Side-chain replacements in an antibody Fv directed at a bacterial DUF2190 family protein

The site on this bacterial DUF2190 family protein posed a mixed chemical problem. It consisted mostly of loops, where valine and leucine side chains lay among threonines, backbone polar groups and a few charges. A binder had to cover the nonpolar surface while compensating for the hydrogen bonds that polar groups lose when water is displaced. All structures and outcomes described here were predicted by computation, and none was checked by experiment.

Target sequence: MANLTASRPDQQKDGILLDVDLAPATKVFSGSIVSTNAAGFAKKGADVAGEKFAGVAMETADSNIAAQSYVRVWREGSFSFPIVGATQAAVGKPVYAVDDNVVGLTTTNLVLVGTVVKFVSATEVRVKI

Starting Fv: VH: QVQLQESGPGLVKPSETLSLTCTVSGFSVSSYDWHWVRQAPGKGLEWLGVIRPQGFTDYNTPFTSRLTISVDTSKNQFSLKLSSVTAADTAVYYCARADRNSLDHWGQGTLVTVSS VL: EIVLTQSPDFQSVTPKEKVTITCRASQSVYKYLHWYQQKPDQSPKLLIKHISELESGIPSRFSGSGSGTDFTLTINSLEAEDAATYYCQQAIAQPSTFGQGTKLEIK

The two are predicted to dock like this:
């Protein structure tokens, strides 16, 4: 009883946006890096073992406010992030969350955000998530 | 248990290429980031570069034109080549493993002297 | 390039004393600051990673603290075997850099 026996009606979603349930007592800001904790709840992006990149917050969300139990995140696109000490050679390399704002070219693989697609300055890169 | 051992010629002539190999035991060379660090006599530590499992390399700015770090997975080794050496390249050379960007295992170091 | 400046460059110390070594970064390194010990004619050894995480097998008399640009390595009760040169390292930016070192000698 695992395989389909008839066509499945479905409404396509474009996949660019996703709603992720927020952890208790959690606020995330619009434009920030969002990660999921080990239980699958959204929180501020951070360099923490066992956490995974969820997306870039489309809007500010605060689970302390009634009826704000999720954050809507961008799953695709390119976004600008602060970085420490980038050069043009960063283009094509993976970047990771330092916190909910800053990305790094560090050699850790804890929370991968995406790949650098444009060097803007020593302190700013554009990242495809 | 992870162990790192540097090997290569201890004496290199000016303008030639310094070539060192780090032999890794206890873990696969494909699993971590691998660094080269050197120390001129009586001086501090100088980071040279890194190779990551995906094959990406990053080199310290003064060395970008002269330094190559590579990996040989069949021998569980990674290597350093530094071209066009001068007396300023005389140093103890260390290979090191990084786990989450800290250098948690180091080789014993090998002195390379650049002299005619 | 991020410059790390250690203080002091050299200190002669008595066993059992508390020793403090500082490392100042030219810009924020976030948590990516590590401490190494190098005894004469030996390879460096990782003591503390990510500001304050003690590496396995390192005596509890060693501790690290700080944030952002200002960091401290503390040896709470110095032992004779702690005579060494100590280095801080940042790993947030390329190139990775080390402090100039702090040499501790026993009186």
């Amino acid at each position: 009883m695992a395989n389909l026996t008839a066509s499945r009606p479905d409404q396509q979603k474009d996949g660019i946006l996703l709603d992720v349930d927020l952890a208790p007592a959690t606020k995330v800001f619009s434009g920030s890096i969002v990660s999921t904790n080990a239980a699958g709840f959204a929180k501020k992006g951070a360099d923490v073992a066992g956490e995974k990149f969820a997306g870039v917050a489309m809007e500010t969300a605060d689970s302390n406010i009634a009826a704000q139990s999720y954050v809507r995140v961008w799953r695709e696109g390119s976004f600008s992030f602060p970085i420490v000490g980038a050069t043009q050679a960063a283009v094509g390399k993976p970047v990771y969350a330092v916190d909910d704002n800053v990305v790094g070219l560090t050699t850790t693989n804890l929370v991968l955000v995406g790949t650098v697609v444009k060097f803007v300055s020593a302190t700013e890169v554009r990242v495809k998530i | 248990q992870v162990q790192l051992q540097e090997s290569g010629p201890g004496l290199v002539k000016p303008s030639e290429t310094l070539s060192l190999t780090c032999t890794v035991s206890g873990f696969s060379v494909s699993s971590y980031d691998w660094h080269w660090v050197r120390q001129a006599p009586g001086k501090g530590l100088e980071w040279l570069g890194v190779i990551r499992p995906q094959g990406f390399t990053d080199y310290n700015t003064p060395f970008t034109s002269r330094l190559t770090i590579s990996v040989d997975t069949s021998k569980n080794q990674f290597s350093l080549k530094l071209s066009s050496v001068t007396a300023a390249d005389t140093a103890v050379y260390y290979c090191a493993r990084a786990d989450r960007n800290s250098l948690d295992h180091w080789g014993q170091g090998t002195l390379v002297t650049v002299s005619s | 390039e991020i410059v790390l400046t250690q203080s002091p460059d050299f200190q002669s110390v008595t066993p059992k004393e508390k020793v403090t070594i500082t490392c100042r970064a030219s810009q924020s390194v976030y948590k990516y600051l590590h401490w190494y010990q190098q005894k004469p004619d030996q390879s460096p050894k990782l003591l503390i990673k990510h500001i304050s995480e003690l590496e396995s097998g390192i005596p509890s008399r060693f501790s690290g603290s700080g944030s952002g640009t200002d960091f401290t390595l503390t040896i709470n009760s110095l032992e004779a075997e702690d005579a060494a040169t100590y280095y801080c390292q940042q790993a947030i930016a390329q190139p990775s850099t080390f402090g100039q070192g702090t040499k501790l000698e026993i009186k």

Residues are numbered sequentially along each chain, and binder residues carry the prefix VH or VL. In the starting model, VH Phe56 and VH Asp58 met target Lys93, while VH Arg100 lay against target Thr108 and Leu110. VL Lys31 and VL Tyr32 engaged target Asp47, and VL Tyr30, VL Ile92 and VL Ala93 gathered around target Val84. Each variant was built from and compared with the best design so far, called the template.

The first variant carried VH D33N, at a CDR-H1 aspartate with no steady target contact. The modelled interface deteriorated sharply. No reliable placement on the target emerged, so contacts could not explain the loss. Because asparagine has nearly the same shape without the charge, the carboxylate may have helped organize the surrounding loops.

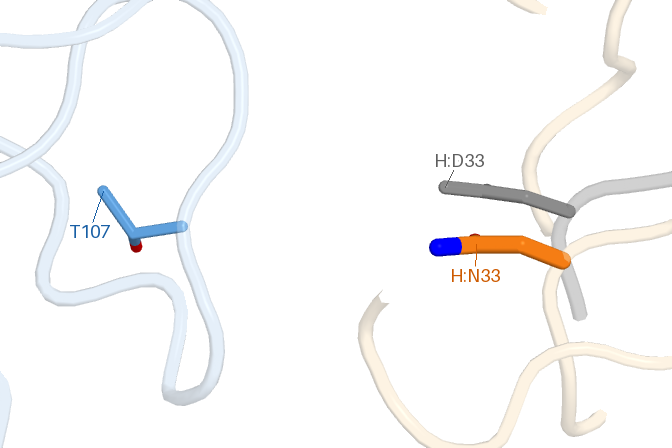
VH D33N is shown near target Thr107, with the old side chain in gray, the new one in orange and the target in blue. In every panel, a dashed line is a polar contact in that particular model; the text counts only contacts that most of the models share.

VH D33Y/D58Y replaced the same aspartate together with VH Asp58, which formed a salt bridge from CDR-H2 to target Lys93. Again the modelled interface was far poorer, and the arrangement of the complex was uncertain. Exchanging two small acids for bulky rings removed a charge pair and may have caused crowding, but neither replacement was tested alone.

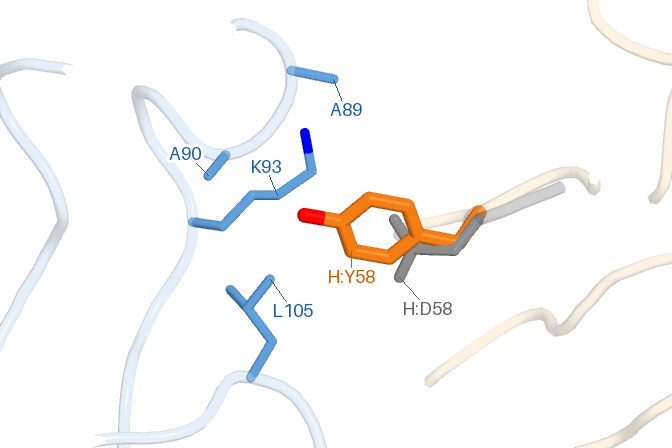
VH D58Y is shown with target Ala89, Ala90, Lys93 and Leu105.

In VH R100Y/VL Y32R, the original CDR-H3 arginine had rested on target Thr108 and Leu110. The CDR-L1 tyrosine had hydrogen-bonded to target Asp47 and touched target Val98. A large deterioration of the modelled interface followed, leaving no dependable docking geometry. Arginine at VL 32 could in principle have paired with target Asp47, but any such benefit was apparently outweighed by the other effects of the two replacements.

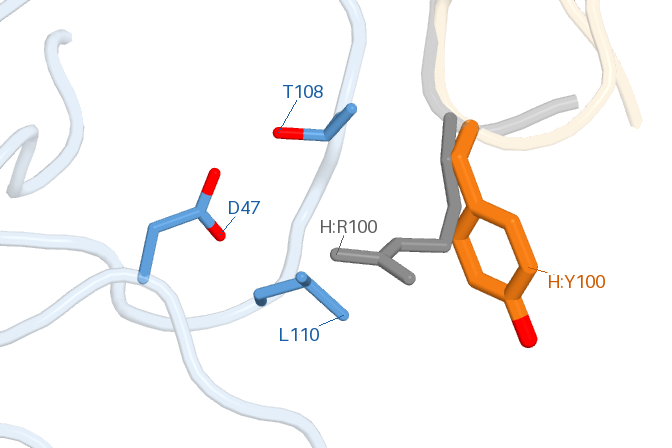
VH R100Y is overlaid on the template's pose beside target Asp47, Thr108 and Leu110.

VL I92H altered a CDR-L3 isoleucine that sat against target Val84. This replacement made the modelled interface much worse. New contacts could not be assigned with confidence, but a flat, polar imidazole was probably a poor substitute for a branched hydrocarbon next to valine.

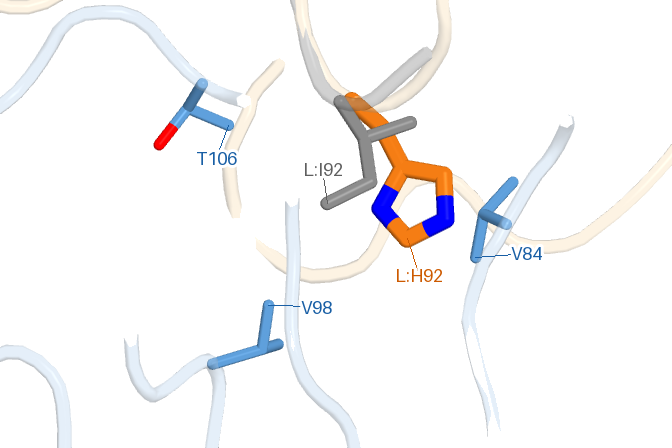
VL I92H is overlaid on the template's pose beside target Val84, Val98 and Thr106.

VL Y32N/A93L changed the tyrosine that contacted target Asp47 and Val98, along with the alanine that touched target Val84. The modelled interface deteriorated severely, and the Fv found no well-defined position. Asparagine may have been too short to stand in for the ring, or leucine too large for the alanine's space.

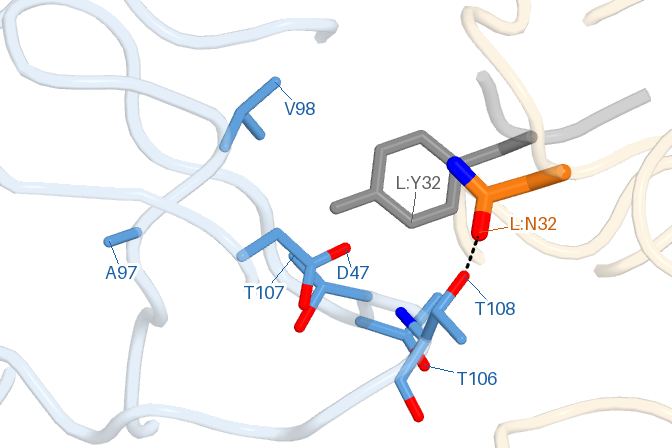
VL Y32N is shown with target Asp47, Ala97, Val98 and Thr106 to Thr108.

VH R100I changed only the arginine lying on target Thr108 and Leu110. The result was a far poorer modelled interface with no trustworthy geometry. Hydrophobicity alone thus seemed insufficient. Arginine's flexible reach or its charge may have mattered, since both isoleucine and the earlier tyrosine lacked them.

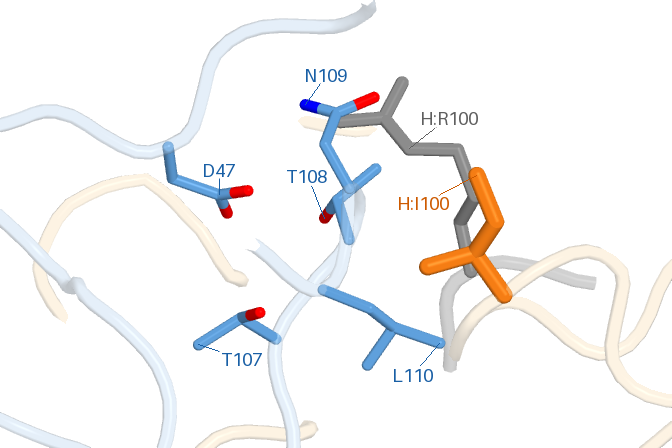
VH R100I is shown with target Asp47 and Thr107 to Leu110.

VH R52H/VL P95Y replaced a CDR-H2 arginine that grazed target Lys93, Pro94, Leu105 and Thr106, and a CDR-L3 proline with no persistent contact. The modelled interface improved, and the variant became the template. VH His52 only brushed target Thr106, while VL Tyr95 settled against target Gly85. The neighboring VL Gln94 gained a backbone-to-backbone hydrogen bond with target Gly85 and bonds to the backbone and side chain of target Thr87, although VL Ala93 left target Val84. The tyrosine may have repositioned CDR-L3, and removing the arginine may have eased repulsion near target Lys93. Their contributions could not be separated.

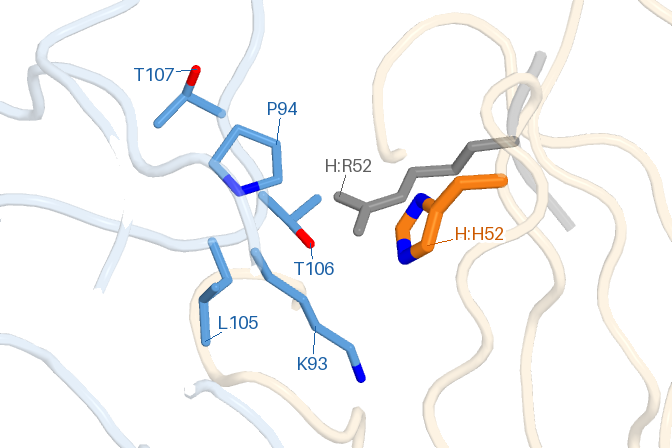
VH R52H is shown with target Lys93, Pro94 and Leu105 to Thr107.

VH Q54L exchanged a CDR-H2 glutamine in marginal contact with target Tyr96. The modelled interface deteriorated, and the template was kept. Leucine made no lasting contact, which suggested that a nonpolar group had been added without a surface to bury it against.

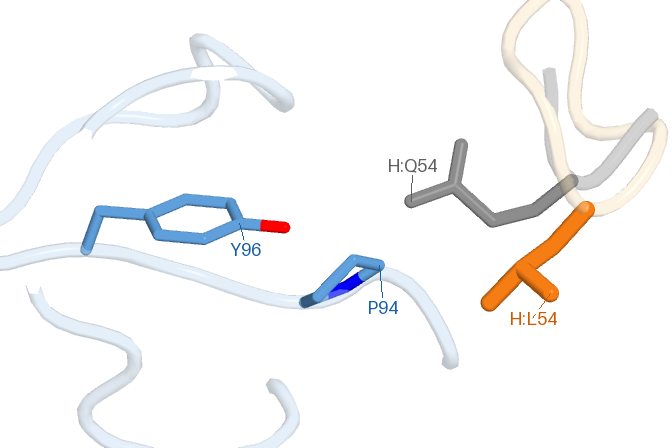
VH Q54L is shown with target Pro94 and Tyr96.

VL K31T/A93L replaced a lysine that held target Asp47 through a salt bridge, packing and a hydrogen bond to its backbone, and an alanine that now lay on target Gly85. A steep decline in the modelled interface resulted, with no credible placement of the Fv. Threonine lacked the charge and probably the reach to mimic lysine. However, VL Leu93 had now appeared in two severely impaired variants, so crowding there was also plausible.

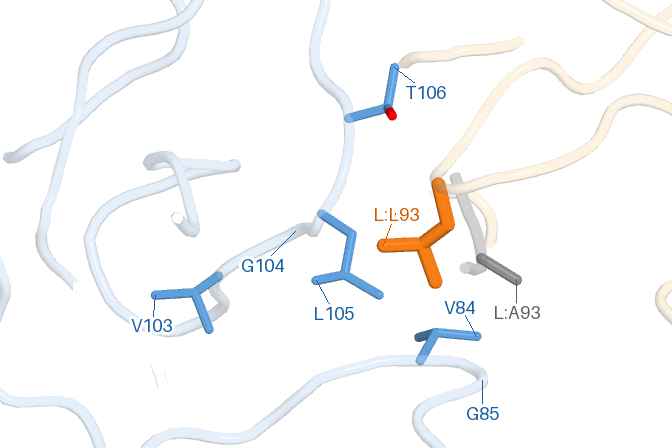
VL A93L is shown with target Val84, Gly85 and Val103 to Thr106.

VH P53K/Q54L combined replacement of a proline that had no steady target contact with that of the glutamine bordering target Tyr96. Together they improved the modelled interface, and both were carried forward. VH Lys53 made no stable contact, and VH Leu54 only skimmed target Pro94 and Tyr96, so the contacts explained little. Since leucine alone had been unfavorable on the same template, the change at VH 53 evidently made the difference, perhaps by relaxing the backbone of CDR-H2. Whether it needed the leucine was not tested.

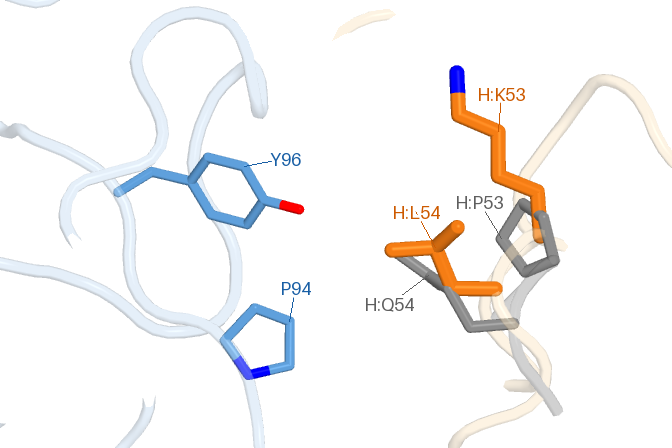
VH P53K/Q54L is shown with target Pro94 and Tyr96.

VH F56Y added a hydroxyl to the ring resting on target Lys93 and Pro94. An improvement in the modelled interface made this variant the template. Tyrosine kept both contacts, while VL Ala93 lost its packing against target Gly85. No new hydrogen bond accounted for the gain, though the hydroxyl may have suited a partly solvated position beside a lysine.

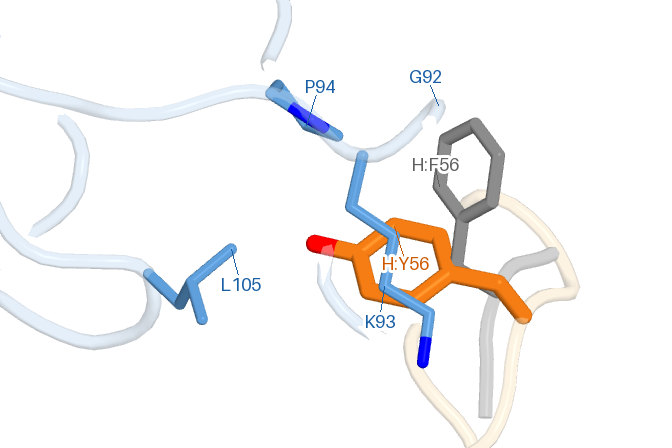
VH F56Y is shown with target Gly92, Lys93, Pro94 and Leu105.

VL Q94I replaced the glutamine that hydrogen-bonded to target Gly85 and Thr87 and lay against target Ala90 and Leu105. The modelled interface deteriorated greatly. Isoleucine retained only the contact with target Leu105, and VH Asn101 also lost its bond to the backbone of target Thr107. A branched hydrocarbon could not supply the amide's hydrogen bonds, and the loss of even the main-chain bond suggested that the loop had shifted.

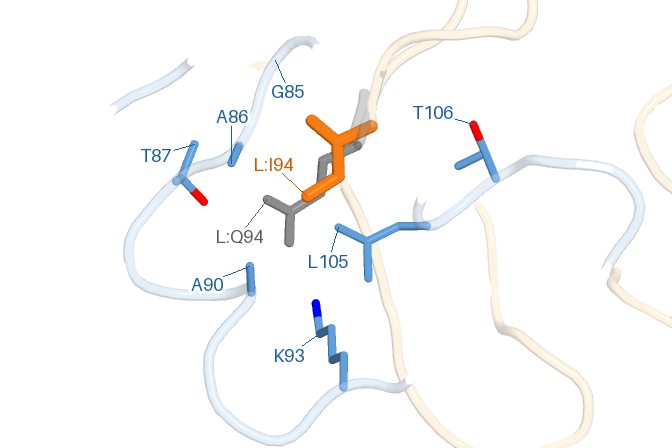
VL Q94I is shown with target Gly85 to Thr87, Ala90, Lys93, Leu105 and Thr106.

VH D33N was then made on the current template, where the aspartate lightly touched target Asn109. The modelled interface worsened, though less than it had with the same replacement in the starting design. Asparagine held no steady contact, and VH Asn101 lost its bond to the backbone of target Thr106. A new salt bridge from VH Arg100 to target Asp47 and renewed packing of VL Ala93 on target Gly85 did not compensate. VH Asp33 therefore seemed to act indirectly, possibly by positioning CDR-H3.

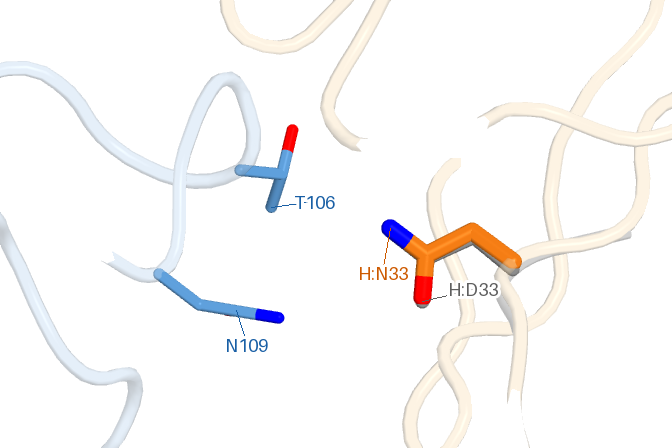
VH D33N is shown with target Thr106 and Asn109.

VH D33Q put a longer amide in place of the same aspartate near target Asn109. The modelled interface was essentially unchanged, and the template was retained. Glutamine just reached target Thr106. Hydrogen bonds formed from VH Arg100 to target Asn109 and from VL His50 to target Thr108, which VH Asn101 also came to touch. In exchange, VH Arg100 left target Leu110 and VH Asn101 lost its bond to the backbone of target Thr106. These changes appeared to cancel, and the tolerance of glutamine argued against a strict need for negative charge at VH 33 in this template.

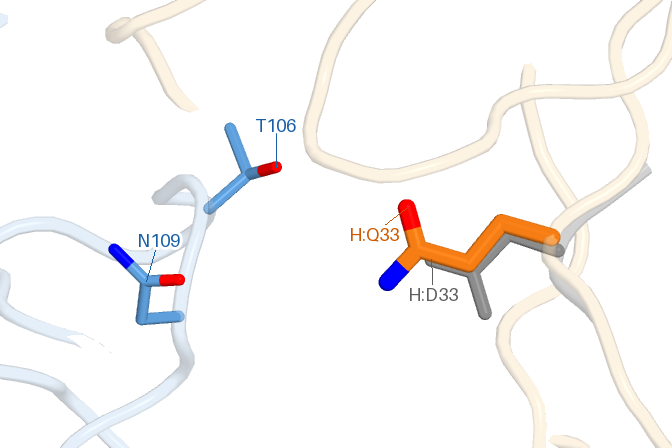
VH D33Q is shown with target Thr106 and Asn109.

The best design carried VH R52H/P53K/Q54L/F56Y and VL P95Y. Its modelled interface was far better than the starting one and was predicted with confidence.

Final Fv: VH: QVQLQESGPGLVKPSETLSLTCTVSGFSVSSYDWHWVRQAPGKGLEWLGVIHKLGYTDYNTPFTSRLTISVDTSKNQFSLKLSSVTAADTAVYYCARADRNSLDHWGQGTLVTVSS VL: EIVLTQSPDFQSVTPKEKVTITCRASQSVYKYLHWYQQKPDQSPKLLIKHISELESGIPSRFSGSGSGTDFTLTINSLEAEDAATYYCQQAIAQYSTFGQGTKLEIK

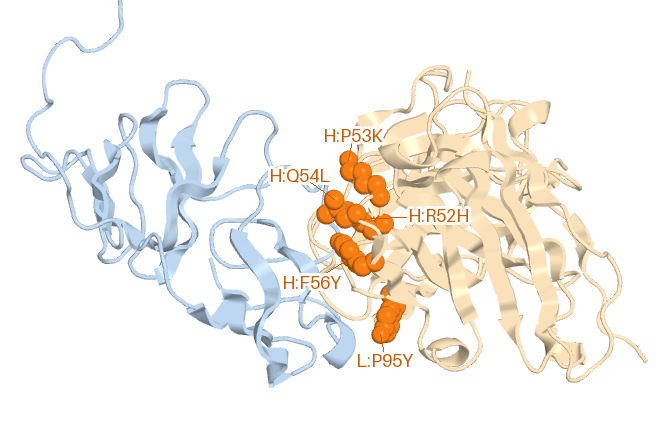
The whole final complex is shown with the target in pale blue, the binder in pale orange and the side chains that differ from the start as orange spheres.

Overall, the predictions favored polar side chains that bonded to the target's loops, flanked by aromatic and aliphatic packing. Glutamine at VL 94 engaged target Gly85 and Thr87, with tyrosine at VL 95 also bonding to that threonine. Isoleucine at VL 92 and tyrosine at VL 30 covered target Val84, while lysine at VL 31 and tyrosine at VL 32 hydrogen-bonded to target Asp47. Target Lys93 was held by tyrosine at VH 56, the backbone of VH Thr57 and aspartate at VH 58. Arginine at VH 100 lay along target Thr108 and Leu110, and asparagine at VH 101 bonded to the backbone of target Thr106 and Thr107.

Single replacements gave the clearest guidance on what to avoid: the predictions disfavored isoleucine at VL 94 or VH 100, histidine at VL 92, asparagine at VH 33, and leucine at VH 54 while VH Pro53 remained. The case against enlarging VL Ala93 or replacing VL Lys31, VL Tyr32 or VH Asp58 rested only on paired replacements and was less certain.